Our target is the ribosome maturation factor RimM from Actinomycetes, or possibly one domain of it: MTQVQVGRIGRPHGVRGEVTVTPQTDDPDTRFAAGSVLVTEPAGRGPLTVAGSRRSGGVLVVAFAGVPDRTAAEQLRGTVLTVDSDELPEPTDDDEFYDHQLVGLAVHDEAGELLGQVTGVLHPPAAPVLEVARPDGSEELVPFVRAIVPVVDLAAGRLVVTPPDGMFAR

We start from this antibody Fv, its heavy chain (HC) and light chain (LC) each numbered sequentially: VH: EVQLVESGGGLVQPKGSLKLSCAASGFTFSKYSMNWVRQAPGKGLEWVARIRSKSDNYVTYYADSVKDRFTISRDDSQSMLYLQMNNLKTEDTAMYYCVRGFMDYWGQGTSVTVSS VL: DIQMTQSPASLSASVGETVTITCRASGNINNWLAWFQQKQGKSPQLLVYNAKVLQDGVPSRFSGSGSGTQYSLKINSLQPEDFGSYYCQHMYGTPWTFGGGTKLEIK

Co-folded model of the target and the binder:
């Protein structure tokens, strides 16, 4: 596992929590695709899940799950973003599921432990993000991509996640 | 196949101590939270304590009826769950079950009788 | 602390009947509810979790429903192996309290 720096967060962009990112990768479209989970330096600011990305005037603008406004975005300025060089996001085909089919599903890890339940679905530009309630009342945002959600079993009422390290760690 | 095997139960006098053990096999023990649940003779079920996995920093929770008297612990290298029971009372008399995660697998139980 | 009130405490039914057991929570438990079956002399076994999700290996004649503070377990077309005791439990914040149980007996 090799951590590769892929970018640095700049200033807030707009009022909806987007930030500018200075890319430090040859493949920003892959690294900042929706569902990408990026490790942060400092570690306490992350990990961050990409909800979507776009170019605005030649500048890469990224929306991160859980960053809803300019105040939250300002707290991320200067954060260094890294990724495991072996991981590439692959979106789940979102034509296969309506939101109401996903809400209420139990969320299990690969070992079979119950992690939570789906309470909602967000639709940033590139791919859906699952809102997962934890038993303690906290919420985790889970990119709806095959690398993180390899199994959805509507008949059984559950899905399986393979989250990156740190995703369900409080 | 998931197996949970409790041991260490027995007869103990009030104010005494006892340590229960649970040997786990057939799953990745270190990735699961674990629980103790008890059932007094002829009565219903009572959740006693929970310990979370290493990735959740081993956070522990206790029922009010046992708080400050019982200590849940685990040894992930040996796949063992423990319950240290101190200052035992007659109302602690029960079958004690080792229970995985969000209650999906239960051991056979070990009996604890607190009687003078 | 959230208390679970389970009803009825006992229930007699015949093979082939449909029965419903209910649990009421003293506060909103947000579907963090499980149902268990315990046959005499045996450990409990999980039937339903997250209010509505069937545990692997549980027959489809079992179903859970409800939300908020009120939850039900329905058993369609009772079989001889379904007689025993049933418990609900919430898992919305500790303590994870159980209902008082329902003894389901053959008529």
């Amino acid at each position: 596992m090799t951590q590769v720096q892929v970018g640095r967060i700049g200033r807030p962009h707009g009022v909806r929590g987007e930030v500018t990112v200075t890319p430090q990768t040859d493949d920003p479209d892959t690294r900042f695709a929706a569902g990408s989970v990026l490790v942060t330096e400092p570690a306490g600011r992350g990990p961050l899940t990409v909800a979507g990305s776009r170019r605005s005037g030649g500048v890469l603008v990224v929306a991160f799950a859980g960053v809803p406004d300019r105040t939250a975005a300002e707290q991320l300025r200067g954060t260094v973003l890294t990724v495991d060089s072996d991981e590439l996001p692959e979106p789940t085909d979102d034509d296969e599921f309506y939101d109401h089919q996903l809400v209420g599903l139990a969320v299990h890890d690969e070992a079979g432990e119950l992690l939570g339940q789906v309470t909602g679905v967000l639709h940033p530009p590139a791919a859906p993000v699952l809102e997962v309630a934890r038993p303690d009342g906290s919420e985790e945002l889970v990119p709806f991509v095959r690398a993180i959600v390899p199994v959805v079993d509507l008949a059984a009422g559950r899905l399986v996640v393979t989250p990156p390290d740190g995703m369900f760690a409080r | 196949e998931v197996q949970l095997v409790e041991s260490g139960g027995g007869l103990v006098q009030p104010k005494g101590s006892l340590k229960l053990s649970c040997a786990a096999s057939g799953f990745t023990f270190s990735k699961y939270s674990m629980n103790w649940v008890r059932q007094a003779p002829g009565k219903g079920l009572e959740w006693v304590a929970r310990i979370r996995s290493k990735s959740d920093n081993y956070v522990t929770y206790y029922a009010d009826s046992v708080k400050d008297r019982f200590t849940i612990s685990r040894d992930d290298s040996q796949s063992m769950l423990y319950l240290q029971m101190n200052n035992l009372k007659t109302e602690d008399t029960a079958m004690y079950y080792c229970v995985r995660g969000f209650m999906d697998y239960w051991g056979q139980g070990t009996s604890v009788t607190v009687s003078s | 602390d959230i208390q679970m009130t389970q009803s009825p405490a006992s229930l007699s039914a015949s093979v082939g009947e449909t029965v419903t057991i209910t649990c009421r929570a003293s506060g909103n438990i947000n579907n963090w509810l499980a149902w268990f079956q315990q046959k005499q002399g045996k450990s409990p076994q999980l039937l339903v979790y997250n209010a509505k999700v069937l545990q692997d290996g549980v027959p489809s004649r079992f179903s859970g429903s409800g939300s908020g503070t009120q939850y039900s377990l329905k058993i369609n077309s009772l079989q001889p192996e379904d007689f025993g005791s049933y418990y609900c439990q919430h898992m919305y914040g500790t303590p994870w309290t159980f209902g008082g149980g329902t003894k389901l007996e053959i008529k």

Every structure and binding effect we discuss comes from prediction, not measurement.

## Candidate 1

We begin with HC F102V, and predicted binding is much weaker. In the parent sequence, this CDR-H3 phenylalanine rests against target E113, L114 and P135. With valine, the antibody has no reliable placement on the target. The short, branched side chain probably cannot cover the surface that the ring does, so we keep phenylalanine.

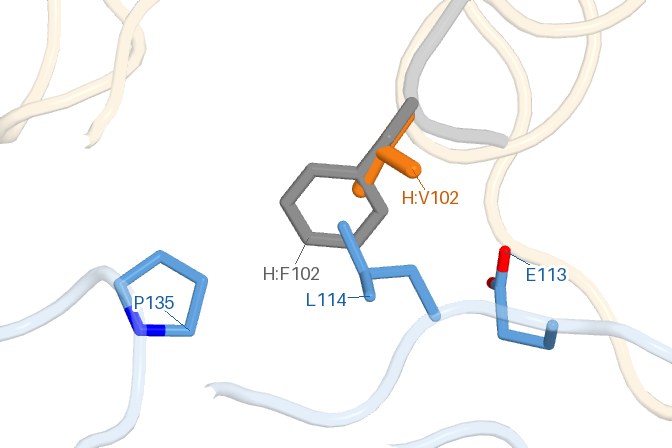
HC F102V is overlaid on the parent pose beside target E113, L114 and P135, with the old side chain gray, the new one orange and the target's residues blue. Throughout, dashed lines are the polar contacts of just the one model drawn; the text follows the consensus of the predictions, so the two can differ.

## Candidate 2

LC N31E is expected to hurt badly. The asparagine, in CDR-L1, only grazes target Q117, yet glutamate leaves us without a dependable model of the complex. So faint a contact does not explain the loss, though the added length or negative charge may be unwelcome. Asparagine stays.

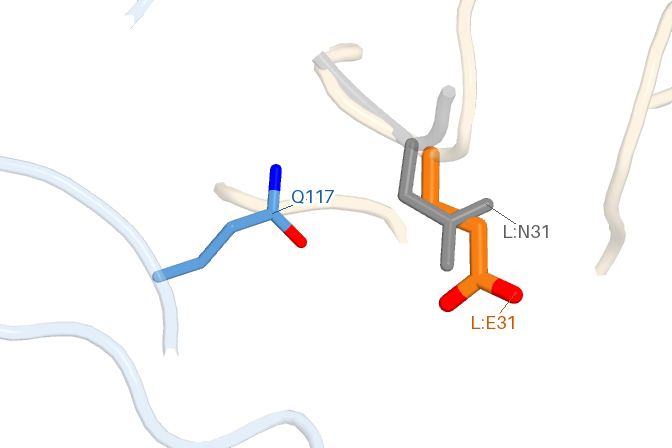
LC N31E is overlaid on the parent pose near target Q117.

## Candidate 3

With LC V53N, predicted affinity decreases sharply. This CDR-L2 valine lies against target A106 and G157, which offer no polar side chains, and the variant finds no convincing binding position. A plausible reading is that the amide gives up water without gaining a hydrogen-bond partner. We keep valine.

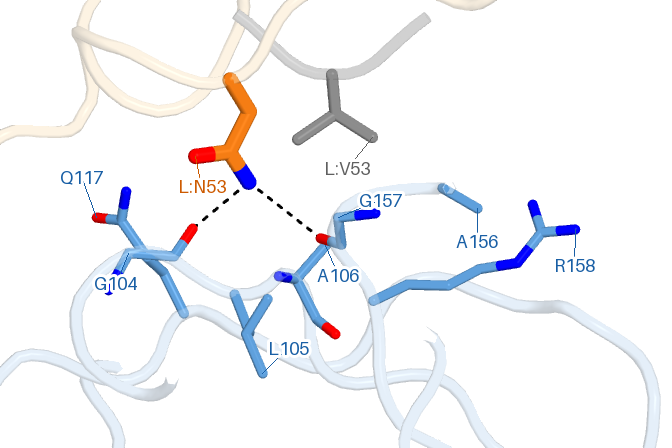
LC V53N is shown among target G104, L105, A106, Q117 and A156 to R158.

## Candidate 4

Next comes HC Y32F, which is predicted to bind better. The CDR-H1 tyrosine packs along target A111, G112 and E113 and hydrogen-bonds to the backbone of that loop. Phenylalanine lacks the hydroxyl, so it loses the hydrogen bonding but keeps the packing.

Why might that help? A hydroxyl must shed water to enter an interface, and this one may not repay the cost. This candidate becomes the parent sequence.

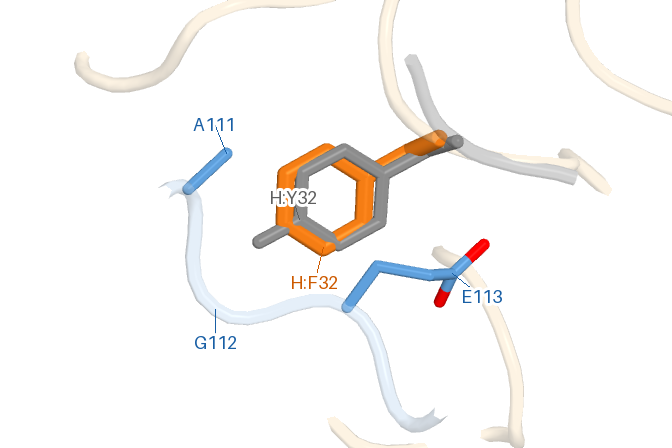
HC Y32F is shown beside target A111, G112 and E113.

## Candidate 5

For LC W32F, predicted binding is far weaker. The CDR-L1 tryptophan spans two stretches of the target, G116 and Q117 on one hand and R134 and P135 on the other. With phenylalanine, the complex can no longer be modelled with confidence. The broad indole may be needed to reach both stretches, and we retain it.

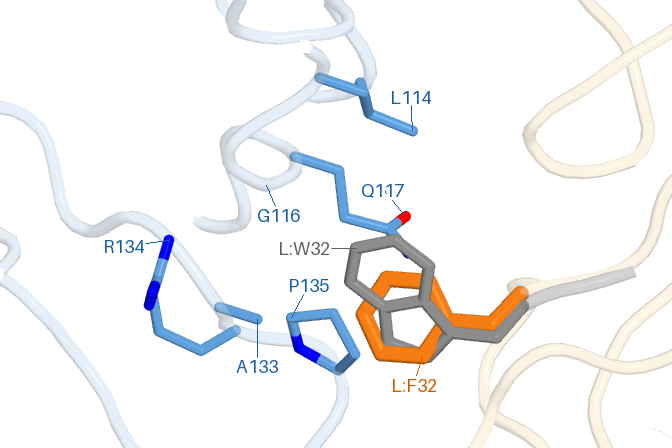
LC W32F is overlaid on the parent pose near target L114, G116, Q117 and A133 to P135.

## Candidate 6

LC V53D brings a large decrease in predicted affinity. Valine sits against target A106 in the parent sequence, whereas aspartate yields no trustworthy arrangement. As with asparagine, a polar group seems poorly suited to alanine's methyl, and a charge is costlier still to strip of water. We leave this edit behind.

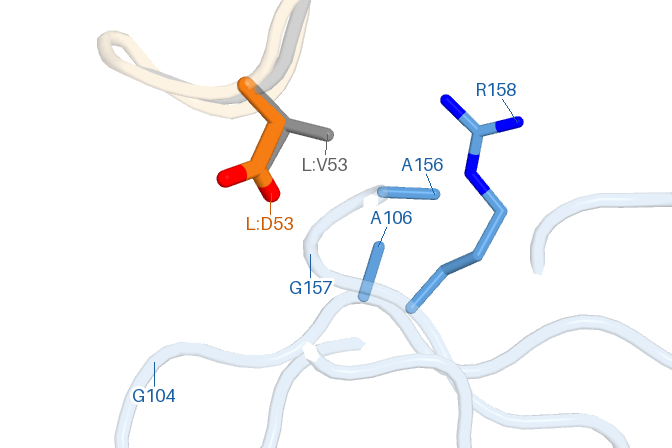
LC V53D is overlaid on the parent pose near target G104, A106 and A156 to R158.

## Candidate 7

Now take LC D56W, which leaves predicted binding about the same. The CDR-L2 aspartate forms a salt bridge with target R158, and tryptophan packs against that arginine instead. Aromatic rings often pair well with arginine, so one interaction may replace the other, or neither may matter much. The parent sequence stands.

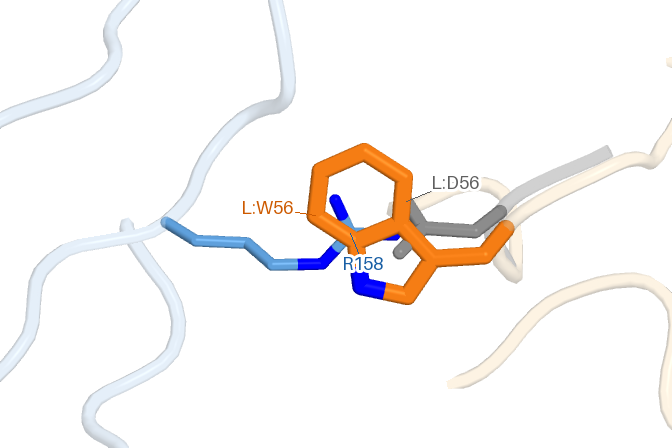
LC D56W is shown next to target R158.

## Candidate 8

With LC N30K, predicted affinity increases. This CDR-L1 position hydrogen-bonds to target Q117 through its backbone, both before and after the edit. Elsewhere, LC G93 in CDR-L3 gains a backbone-to-backbone hydrogen bond with target P135.

The lysine side chain has no evident partner, so any benefit may be indirect, perhaps through loop positioning or overall charge. We carry it forward alongside HC Y32F.

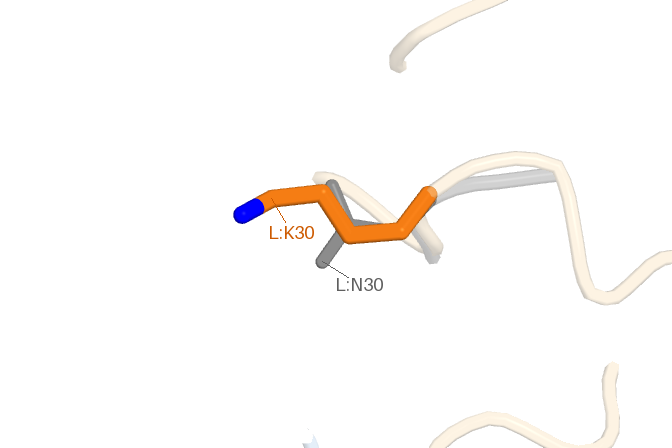
LC N30K is shown with no target residue close enough to draw.

## Candidate 9

The candidate with LC V53S is predicted to bind much worse. In the current parent sequence, valine only brushes target G104, A106 and A156 to R158, yet serine leaves the binding position unresolved. Asparagine, aspartate and serine all point the same way: this spot seems to want a nonpolar side chain, even when contact is light. Valine remains.

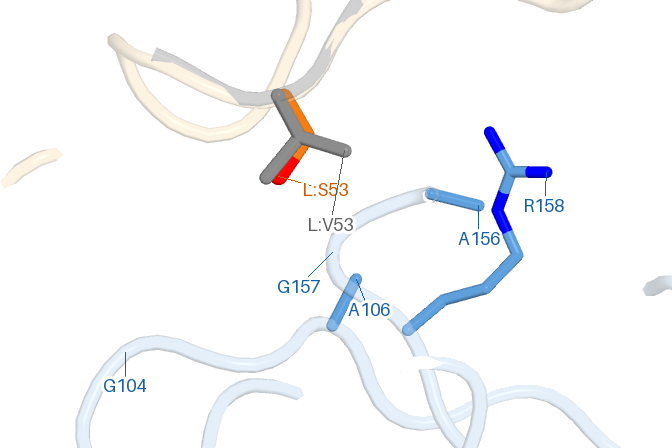
LC V53S is overlaid on the parent pose near target G104, A106 and A156 to R158.

## Candidate 10

HC S33R makes little difference to predicted affinity. The CDR-H1 serine hydrogen-bonds to target E113 through both backbone and side chain. Arginine keeps the backbone bond and forms a salt bridge with that glutamate.

The neighbors shift too. HC F102 trades target E113 and P135 for H108, LC V53 settles against target A106, and HC R52 is no longer close to target R134. These gains and losses may cancel, and we keep serine.

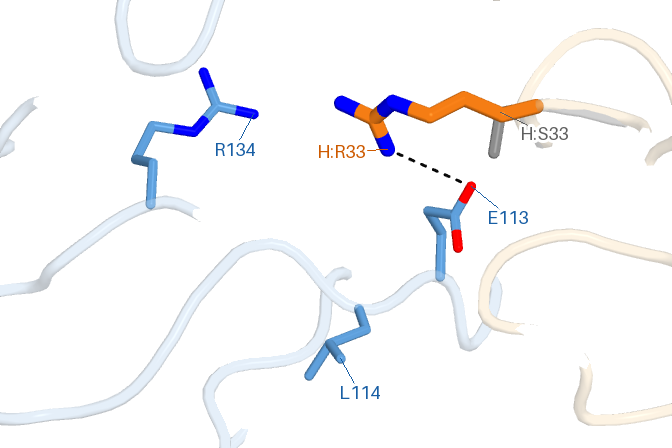
HC S33R is shown with target E113, L114 and R134.

## Candidate 11

Predicted binding is essentially unchanged by LC Q55L. Neither glutamine nor leucine at this CDR-L2 position touches the target consistently, which may explain the tolerance. Elsewhere, HC F102 again swaps target E113 and P135 for H108, and LC N50 loses its packing against target Q117. We do not adopt the edit.

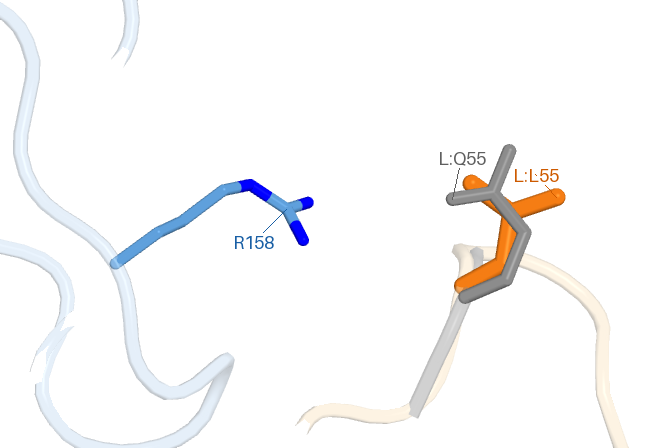
LC Q55L is shown near target R158.

## Candidate 12

LC D56S is expected to be roughly neutral. The salt bridge to target R158 gives way to a glancing contact, while LC V53 gains packing against target A106. Since both tryptophan and serine are tolerated, the salt bridge probably contributes little overall. Aspartate stays in the parent sequence.

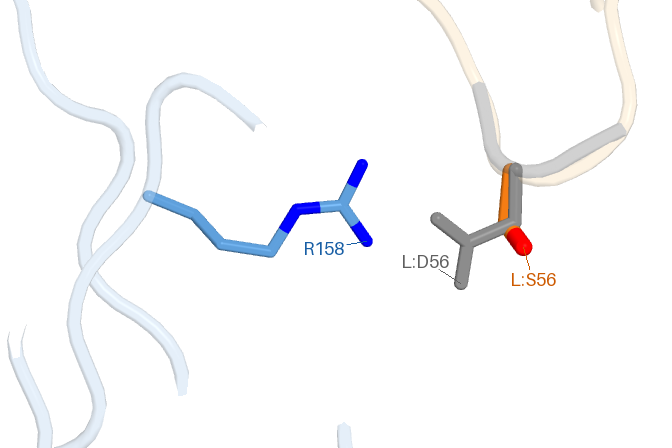
LC D56S is shown beside target R158.

## Candidate 13

With LC W32T, predicted affinity decreases steeply. Tryptophan's packing across target G116, Q117, R134 and P135 is replaced by no credible binding arrangement. Threonine offers even less surface than phenylalanine, and both results suggest that this site needs the large, flat indole. We keep tryptophan.

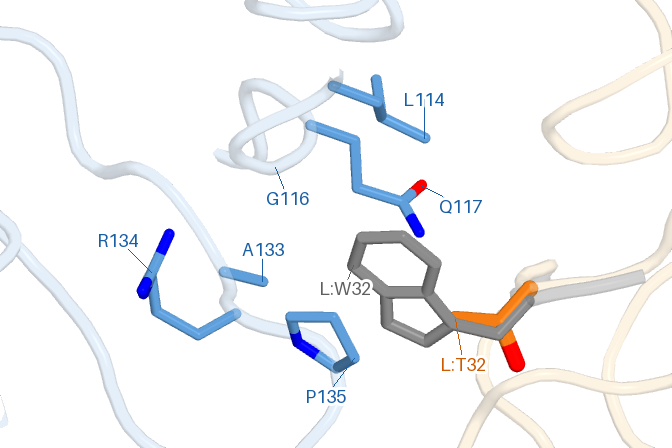
LC W32T is overlaid on the parent pose near target L114, G116, Q117 and A133 to P135.

## Candidate 14

LC N50F is expected to hurt considerably. This CDR-L2 asparagine nestles against target Q117, and with phenylalanine the antibody's placement becomes uncertain. The ring may be too bulky, or a poor match for the polar glutamine, and this edit cannot tell us which. Asparagine remains.

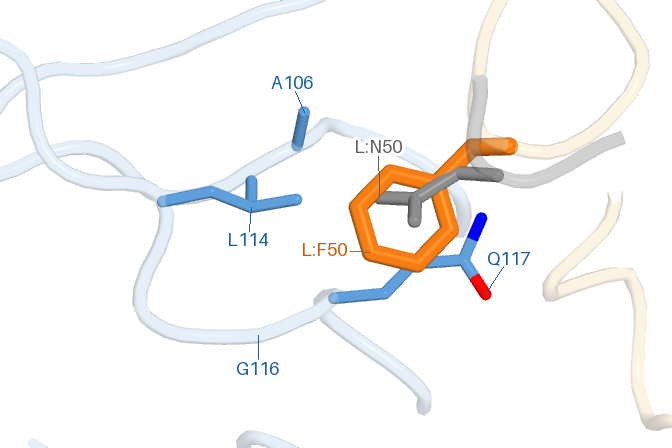
LC N50F is shown among target A106, L114, G116 and Q117.

## Candidate 15

For HC F102Y, predicted binding holds about steady. Tyrosine covers target E113, L114 and P135 just as phenylalanine does, which, set against the valine result, suggests that the ring is what matters.

LC V53 gains packing against target A106, while LC N50 and LC Y92 lose theirs against target Q117 and G137, respectively. The bond from LC G93 to target P135 also disappears, so we should hesitate to credit it for the earlier gain with LC N30K. We keep phenylalanine.

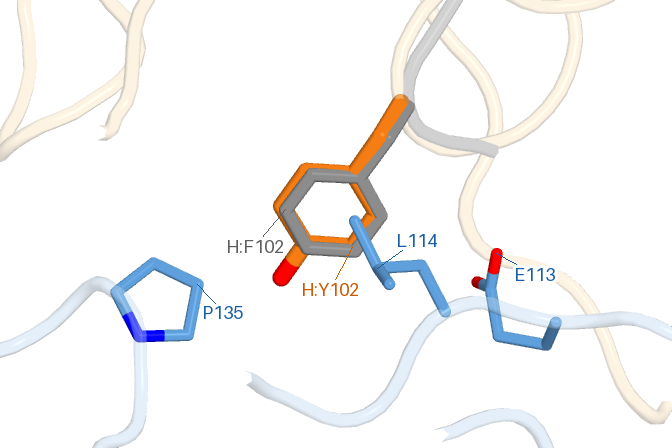
HC F102Y is shown against target E113, L114 and P135.

## Candidate 16

With HC R52P, predicted binding is stronger. The CDR-H2 arginine places its positive charge near target R134, also positive. Proline makes no lasting target contact, and nearby HC D56 gains packing against target R170. Relief of charge repulsion is a likely contributor, though proline may also reshape the loop. This candidate becomes the parent sequence.

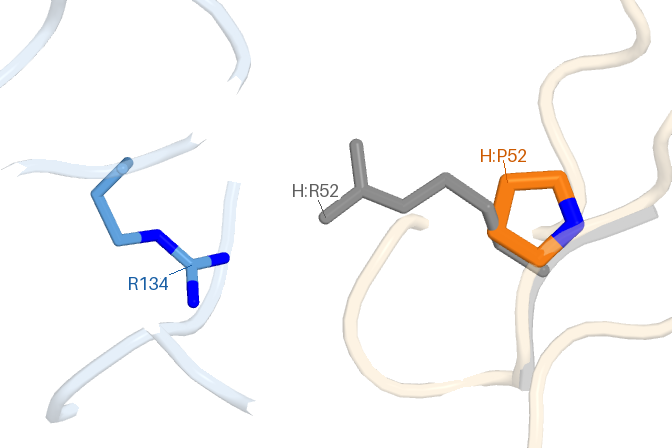
HC R52P is shown near target R134.

## Candidate 17

The candidate carrying HC D56R is predicted to bind worse. This CDR-H2 aspartate forms a salt bridge with target R134 and leans against R170. Arginine loses those interactions and puts a like charge beside target R134. It does hydrogen-bond to the backbone of target F168, and LC W32 gains a bond to the backbone of target R134, but these apparently cannot offset the charge reversal. We keep aspartate.

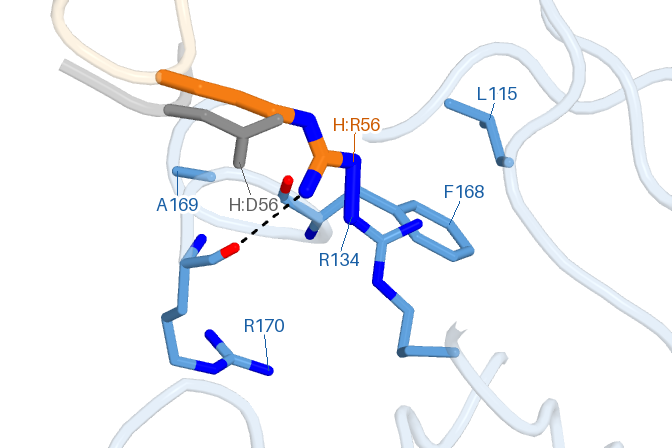
HC D56R is shown with target L115, R134 and F168 to R170.

## What this target wants

Our best design combines HC Y32F + HC R52P + LC N30K. It has a confidently modelled interface and is predicted to bind far better than the starting antibody.

Here is its sequence: VH: EVQLVESGGGLVQPKGSLKLSCAASGFTFSKFSMNWVRQAPGKGLEWVARIPSKSDNYVTYYADSVKDRFTISRDDSQSMLYLQMNNLKTEDTAMYYCVRGFMDYWGQGTSVTVSS VL: DIQMTQSPASLSASVGETVTITCRASGNIKNWLAWFQQKQGKSPQLLVYNAKVLQDGVPSRFSGSGSGTQYSLKINSLQPEDFGSYYCQHMYGTPWTFGGGTKLEIK

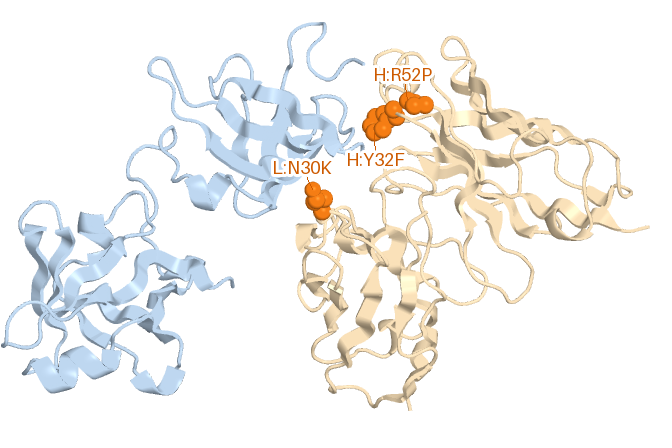
The whole final complex shows the target in pale blue, the binder in pale orange and the side chains that differ from the start as orange spheres.

The predictions favor an interface carried by aromatic rings: tryptophan at LC 32 across target G116, Q117, R134 and P135, phenylalanine or tyrosine at HC 102 over target E113, L114 and P135, and phenylalanine at HC 32 along target A111 to E113. LC Y49 also contacts target A106, H108, L114 and R158, though we never vary it.

Around those rings, the predictions favor nonpolar valine at LC 53, asparagine at LC 31 and LC 50, and lysine at LC 30. Facing target R134, they prefer aspartate at HC 56 and proline over arginine at HC 52. HC 33, LC 55 and LC 56 tolerate the edits tried, so making or breaking a salt bridge need not change predicted affinity.

What they advise against is shrinking the rings at LC 32 or HC 102, making LC 53 polar, putting glutamate at LC 31 or phenylalanine at LC 50, and pointing positive charge from CDR-H2 at target R134.